The surface that this binder covered was made of a few strands, with loops and short stretches of helix around them. It belongs to a DUF2958 domain-containing protein from an unclassified Dyadobacter, and the sequence used may be just one domain of that protein.

Target: MSQMIPQNLIEIMIHNAQEVQNDLGKDHSPVVKLHSKYGRAIWLLSELDPVNNIAFGLCDLGQGKPELSYVSLTDLASIKHARLKVPMVEADPGFDGKYPMSIYLKAAKAAGRVVEDDAVLLKV

The starting design was a helical minibinder of 83 residues: MELLDILVKSIELYQKLPYASKGESEEEEEAREEFEEELEKVREEVRRIVEENEIDEEEERELAGAIRLKLRNLFIKFLAKIR

The two are predicted to dock like this:
Amino acid sequence: MSQMIPQNLIEIMIHNAQEVQNDLGKDHSPVVKLHSKYGRAIWLLSELDPVNNIAFGLCDLGQGKPELSYVSLTDLASIKHARLKVPMVEADPGFDGKYPMSIYLKAAKAAGRVVEDDAVLLKV
Amino acid sequence: MELLDILVKSIELYQKLPYASKGESEEEEEAREEFEEELEKVREEVRRIVEENEIDEEEERELAGAIRLKLRNLFIKFLAKIR
């Protein structure tokens, strides 16, 4: 079985969380996009607490209420399809988080869903 | 509890960050008030834990990590509101 998030991206998110300790106002860009293979959920994650294995980011469960949240990477990795027994959550390897998280959040709240379109994000 | 002392200091610094902006709009004032209200809830959570508990080092590290993430949530929400 492959790892849900590549190790180098995990290390970047851990570094991002550590950087905040010396710059409390830092507004990191998302590092990883996760999505549900058989659903509408999307997670844009920027920071990771390795002690609790809890990530911070923008969560859109497909119900029109994107919001910042914490998510257990252990819990996400454990979600399997009831019949197929394969992982439900996977990373999107093509994602490139170019904007600070607060920009993604503002755009997502206005649209009711995660927005990735540069034309929209540049105007926030 | 050395990690919790660091968190208390971080909360004090977070309380000052919204006022580094010179924005005076009603929306910015509302955003600062919401941030302060939620930050106070985190401060009370930390205070209760410090007063009530014998926690071991592992529990303290887990709690400190969780509190840091709550503070990040609050501050980034504040930034999004004032954009």
């Amino acid at each position: 079985m492959s790892q849900m998030i590549p190790q180098n991206l995990i290390e970047i998110m851990i570094h991002n969380a550590q950087e905040v300790q010396n710059d409390l106002g830092k507004d990191h860009s998302p590092v990883v996009k996760l999505h549900s293979k058989y659903g509408r959920a999307i997670w844009l994650l920027s920071e990771l607490d390795p002690v609790n294995n809890i990530a911070f980011g923008l969560c859109d469960l497909g119900q029109g209420k994107p919001e910042l949240s914490y998510v257990s990477l252990t819990d996400l990795a454990s979600i399997k399809h009831a019949r197929l027994k394969v992982p439900m959550v996977e990373a999107d390897p093509g994602f490139d988080g170019k904007y600070p998280m607060s920009i993604y959040l503002k755009a997502a709240k206005a649209a009711g869903r995660v927005v990735e379109d540069d034309a929209v994000l540049l105007k926030v | 509890m050395e990690l919790l002392d660091i968190l208390v200091k971080s909360i004090e610094l977070y309380q000052k960050l919204p006022y580094a902006s010179k924005g005076e709009s009603e929306e910015e004032e509302e955003a600062r008030e919401e941030f302060e209200e939620e930050l106070e809830k985190v401060r009370e959570e930390v205070r209760r834990i410090v007063e009530e508990n014998e926690i071991d080092e592992e529990e303290e590290r887990e709690l400190a990590g969780a509190i840091r993430l709550k503070l990040r949530n609050l501050f980034i929400k504040f930034l999004a509101k004032i954009r």

The binder's first helix lay against a target loop around L24, while its third ran across the strands and on toward the helix carrying S102. In each round, a script made one or two mutations in the running best. Every structure and binding effect described here was computed, and none was measured.

Round 1 tried L13M+K77L. L13, in the first helix, rested on the target's L24, and K77, in the third, only grazed the target's L68 and L105. Predicted binding came out weaker than for the starting design. M13 reached the target's D23 as well as L24, and L77 met L105 and K109, but the binder shifted and its Y14 and L17 lost hold of L24. That loss may have outweighed the gains, though neither mutation can be singled out.

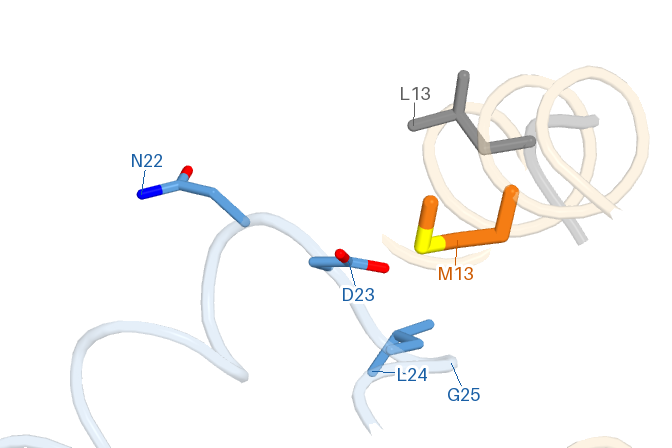
L13M near target D23 and L24, with the old binder laid onto the new pose, the old side chain gray, the new one orange and target residues blue. In every panel, a dashed line is a polar contact in that particular model; some don't hold up in repeat predictions, and the text doesn't count them.

Round 2 made S10N+N73A. S10, in the first helix, brushed the target's L24, while N73, in the third, touched the target's L68 and hydrogen-bonded to its backbone. The pair was worth a look because it improved predicted binding, and it became the running best. N10 settled against L24, and A73 traded the hydrogen bond for contact with both F56 and L68. Alanine favors helices and may suit that greasy patch, but either mutation could have supplied the gain.

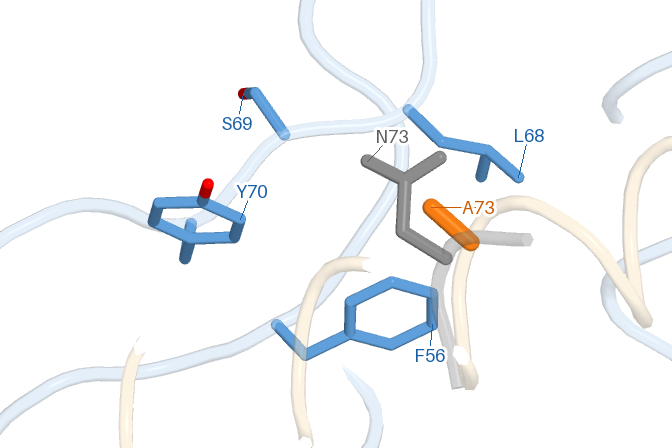
N73A beside target F56, L68 and Y70.

Round 3 combined L13E+F75L, changing the leucine against the target's L24 and a third-helix phenylalanine over the target's G25. The computed verdict was a probably neutral change, so the running best stayed. Both new residues kept those partners, although the binder's L17 slipped off L24. Apparently neither original side chain was indispensable, unless their effects canceled.

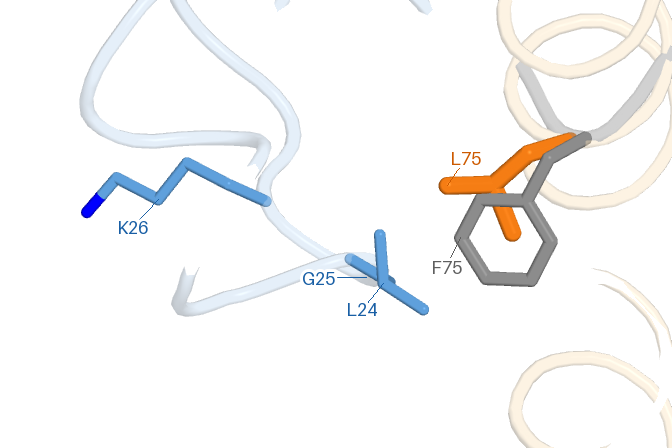
F75L beside target L24, G25 and K26.

Round 4 tested Y14S. This first-helix tyrosine leaned on the target's L24 and hydrogen-bonded to its backbone. Modelled binding strength fell far below the running best. Serine hardly reached L24, the hydrogen bond vanished, and the binder's L13 also let go. Tyrosine probably held the loop by offering both a broad ring and a hydroxyl at the right distance.

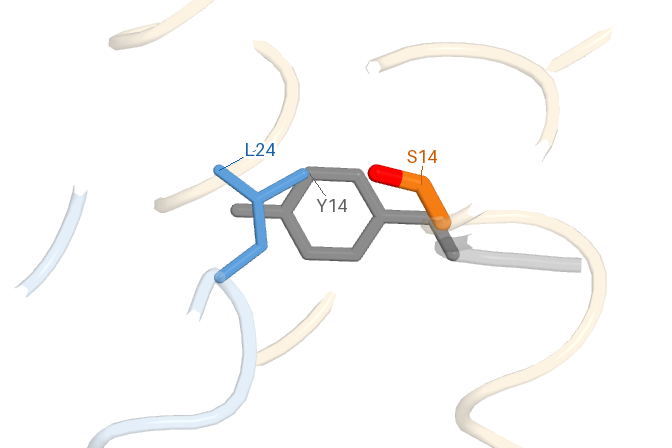
Y14S next to target L24.

Round 5 brought A80D, late in the third helix, where alanine nestled among the target's S102, L105 and K106. It was notable for sharply impairing predicted binding. No reliable arrangement of the complex emerged. Despite the nearby lysine, the site was probably too snug for a larger, charged group that needs water around it.

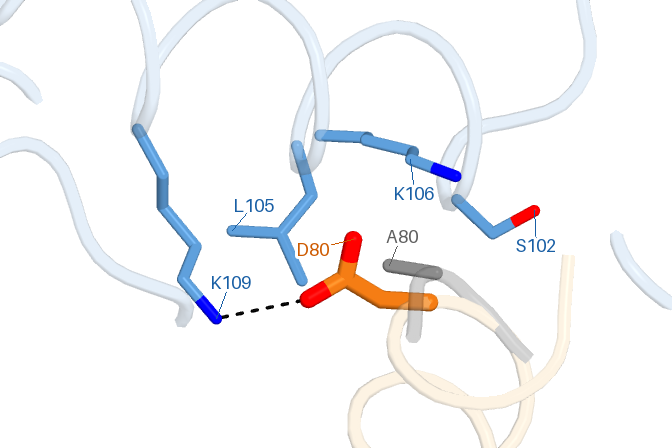
A80D among target S102, L105, K106 and K109.

Round 6 introduced L17P at another first-helix contact with the target's L24. The prediction marked it as probably a much worse binder. Proline made no lasting contact, and the binder's L13 lost L24 too. Since L17's contact had disappeared without evident cost in round 3, the likelier cause was proline distorting the helix, as it cannot donate a backbone hydrogen bond.

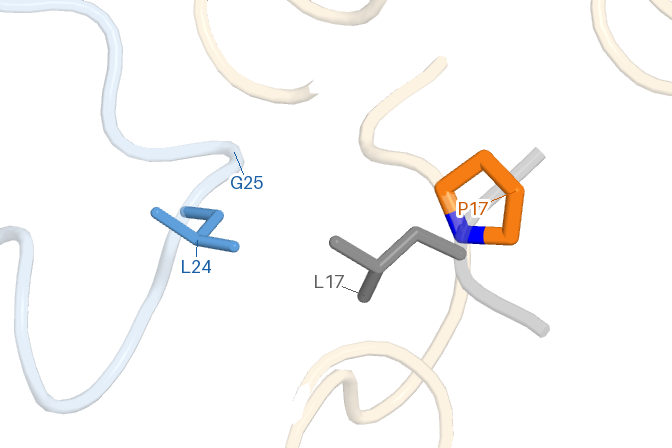
L17P near target L24 and G25.

Round 7 tried L69E, replacing a third-helix leucine that lay against Y70 on the target's strands. Predicted binding was far weaker than for the running best. The binder took a different pose, in which glutamate only skimmed Y70. A negative charge was probably a poor match for a patch with hydrophobic side chains and the acidic E47 and D49 close by.

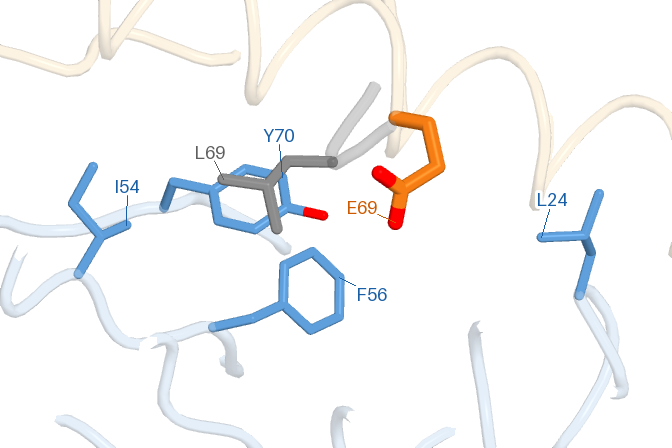
L69E with target I54, F56 and Y70.

Round 8 swapped the ring over the target's G25 with F75I. The mutation stood out for a large drop in computed binding. Isoleucine touched both L24 and G25, while the binder's L17 lost L24, and those contacts alone do not explain the drop. Leucine had been tolerated here alongside L13E, so shape may have mattered: isoleucine branches right next to the backbone and fits a helix less easily.

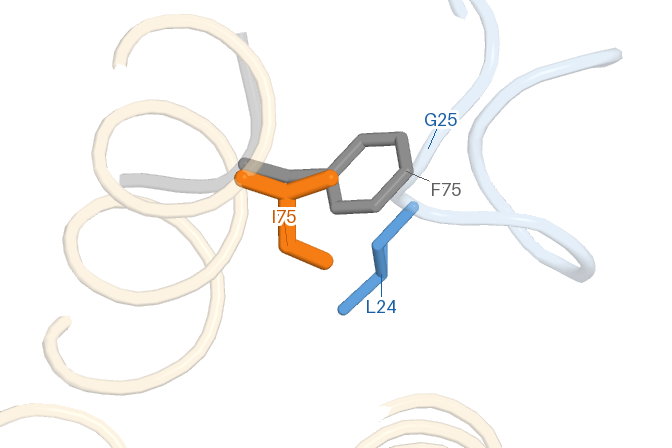
F75I against target L24 and G25.

Round 9 put another ring over the target's G25 with F75H. The model's call was probably a worse binder. Histidine kept the G25 contact, but the binder's N10 left L24 and its I76 left the target's D27. Glycine has no side chain to shield its backbone, and a smaller, more polar ring may have covered it less well.

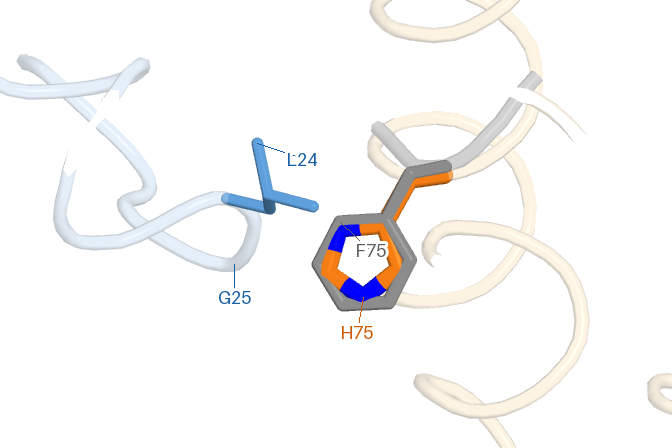
F75H against target L24 and G25.

Round 10 tested A80F at the alanine tucked against the target's S102, L105 and K106. Binding strength was predicted to be far lower than for the running best. Again, the calculation could not place the binder with confidence. With a charged and a hydrophobic replacement both faring badly, lack of room was the simplest explanation.

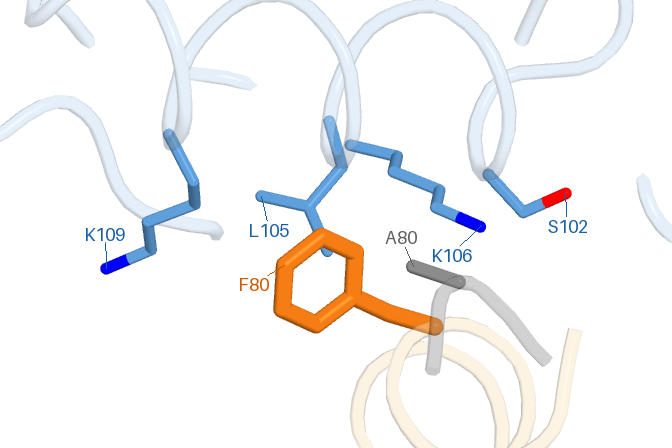
A80F among target S102, L105, K106 and K109.

Round 11 made K81R, at a third-helix lysine with no consistent target partner. It was informative in that predicted binding hardly moved, and it was not kept. Arginine found no partner either, as expected for a like-for-like exchange outside the interface.

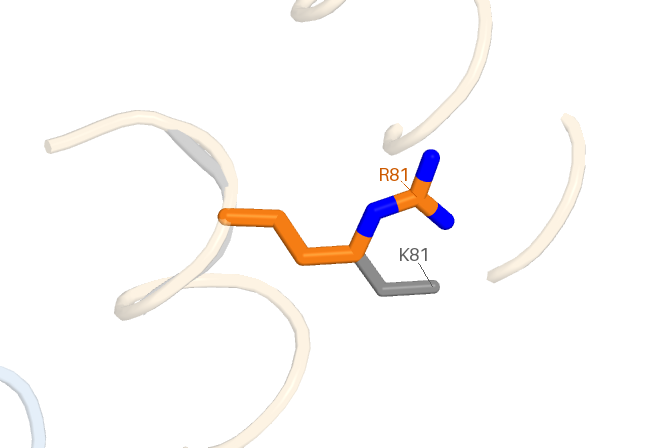
K81R, with no target residue close enough to be drawn.

Round 12 reversed a third-helix charge with R72E. The arginine lay against the target's V20 and F56, formed a salt bridge with E47 and hydrogen-bonded to the backbone of K26. The computed verdict was probably a much worse binder. No dependable pose was found. Glutamate would likely repel E47, and its side chain could not replace arginine's reach or donate the same hydrogen bond.

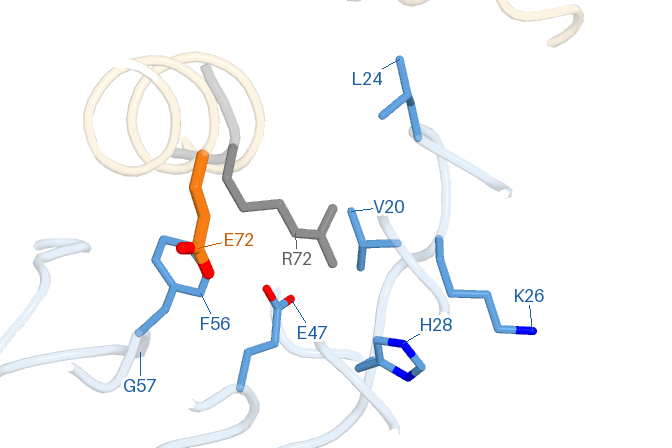
R72E laid onto the earlier design's pose, near target V20, K26, E47 and F56.

Round 13 tried A66I, at a third-helix alanine that scarcely reached the target's Y70. Modelled binding was stronger than for the running best, and the mutation was carried forward. Isoleucine sat against Y70, plausibly filling a gap beside the ring. The binder's L69 also picked up the target's I54, and its E62 made a backbone hydrogen bond to N52, although A73 lost touch with L68.

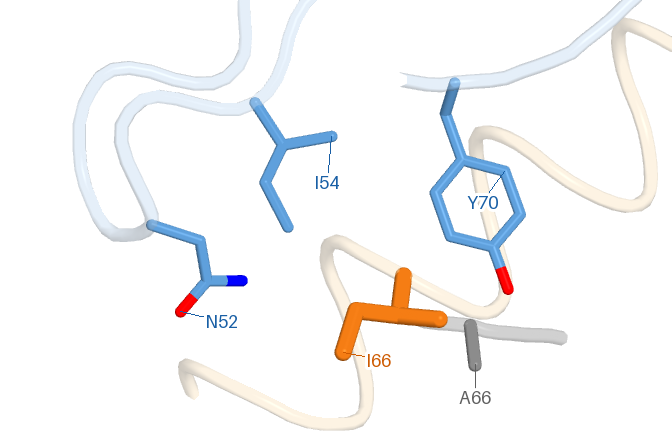
A66I near target N52, I54 and Y70.

Round 14 paired E62L+R83Y. E62, in the third helix, held that backbone bond to the target's N52. R83, at the binder's tip, had a salt bridge with the target's D27, a hydrogen bond to S102, contact with I103 and a backbone bond to K106. The pair was interesting for leaving predicted binding about level, and it was set aside. L62 still touched N52, and the backbone bond passed to the binder's R61. Y83 stayed against S102 and I103 and kept the K106 bond, but lost the salt bridge and the S102 bond. Those links may have been worth little, or L62 may have compensated.

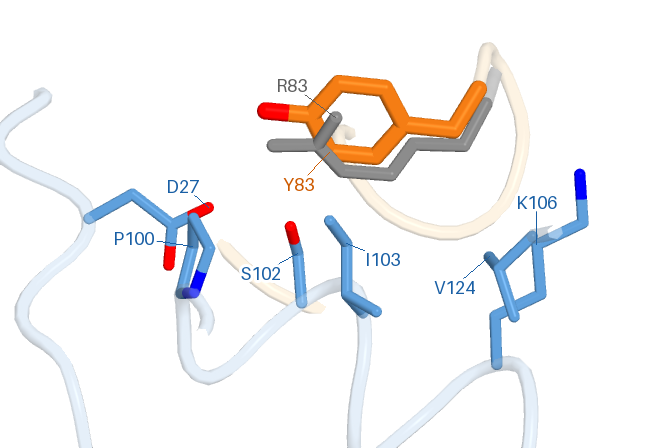
R83Y near target D27, S102, I103 and K106.

Round 15 tested L69Q, where leucine now touched the target's I54 and Y70. The prediction labeled it probably a far weaker binder. Glutamine kept Y70 but lost I54, and the binder's L13 and L17 came away from L24. Since glutamine is uncharged, polarity itself seemed to be the trouble at this position.

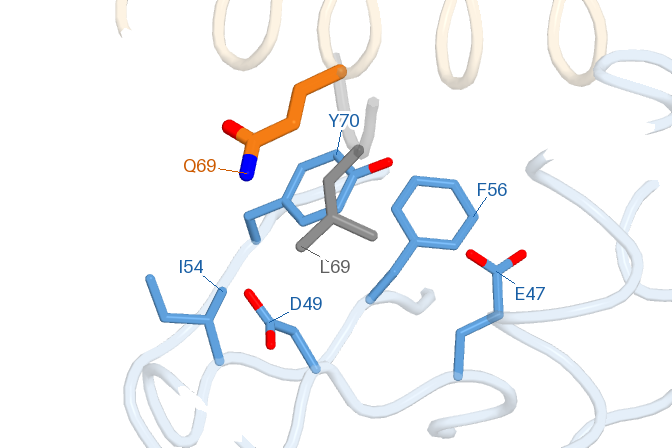
L69Q near target I54, F56 and Y70.

Round 16 returned to the phenylalanine over the target's G25 with F75Q. Computed binding strength was below that of the running best. Glutamine still met G25, but the binder's N10 lost L24 and its I66 lost Y70. As with histidine, a polar side chain apparently made a poorer cover for the loop.

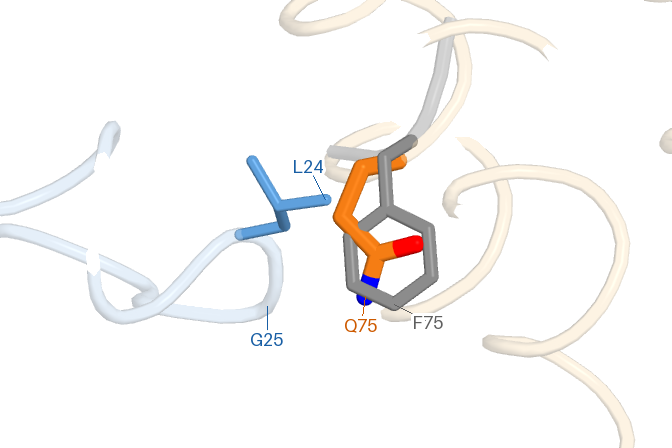
F75Q against target L24 and G25.

Round 17 combined I66Y+L69V. Both old residues touched the target's Y70, and L69 also met I54. The pair deserved attention because it weakened predicted binding. Y66 found no stable contact, V69 kept only Y70, and the binder's E62 left N52. Valine may have been too short or tyrosine too bulky, and this variant could not separate the two.

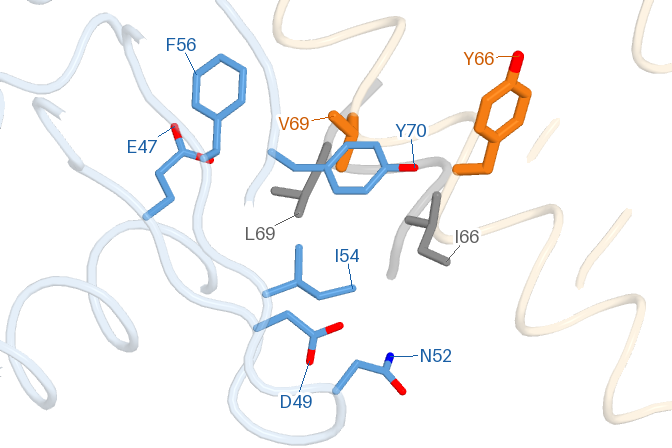
I66Y+L69V near target N52, I54 and Y70.

Round 18 made L69F, again at the leucine against the target's I54 and Y70. The computed verdict was probably a better binder, and it became the running best. Phenylalanine kept both partners and spread across E47, L48, D49, A55 and F56, while the backbone bond to N52 moved from the binder's E62 to R61. A broad, nonpolar ring probably covered strand surface that leucine had only partly filled, consistent with the poorer showing of the polar and smaller replacements.

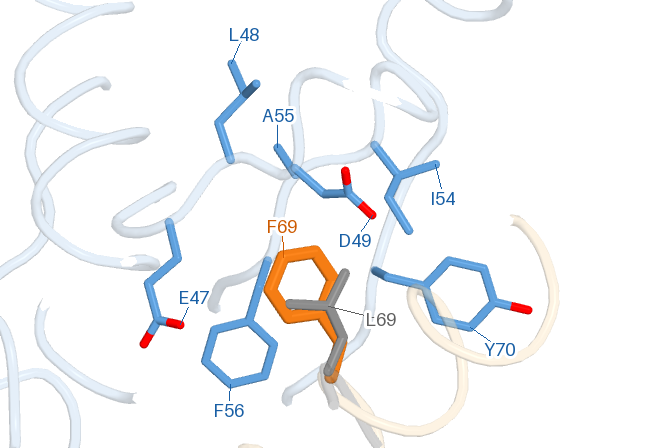
L69F against target E47, D49, I54, F56 and Y70.

The best design overall carried S10N+A66I+L69F+N73A. It was predicted to bind far better than the start, with a confidently modelled interface, though whether it really binds is unknown.

Final design: MELLDILVKNIELYQKLPYASKGESEEEEEAREEFEEELEKVREEVRRIVEENEIDEEEERELAGIIRFKLRALFIKFLAKIR

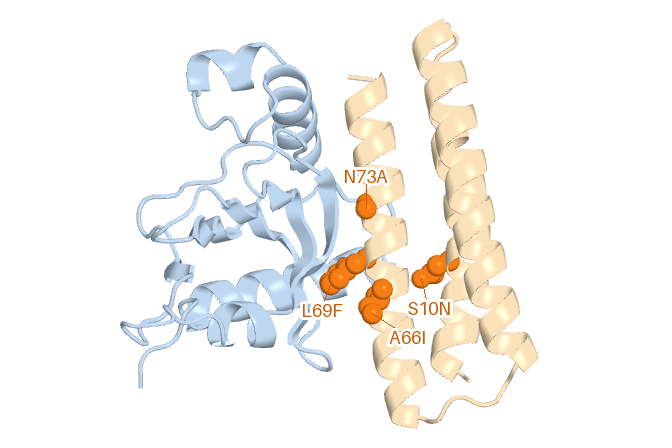
The whole final complex, with the target pale blue, the binder pale orange and the side chains that differ from the start as orange spheres.

For this target, the predictions favor a helix that lays nonpolar side chains across the strands: phenylalanine at binder position 69, over the target's I54, F56 and Y70, and isoleucine at 66, beside Y70. They favor arginine at 72 to pair with the target's E47, and a residue as small as alanine at 80, against the target's helix. The target's L24 and G25 loop is best met by tyrosine at 14, an unbroken first helix, and phenylalanine or perhaps leucine at 75. Asparagine at 10 and alanine at 73 were favored only as a pair, and the binder's I76 stayed in the interface but was never varied. Position 81 looks tolerant, as, less certainly, do 13, 62 and 83. The predictions argue against polar residues at 69 or 75, isoleucine at 75, an acid at 72, bulk or charge at 80, a small side chain at 14 and proline at 17.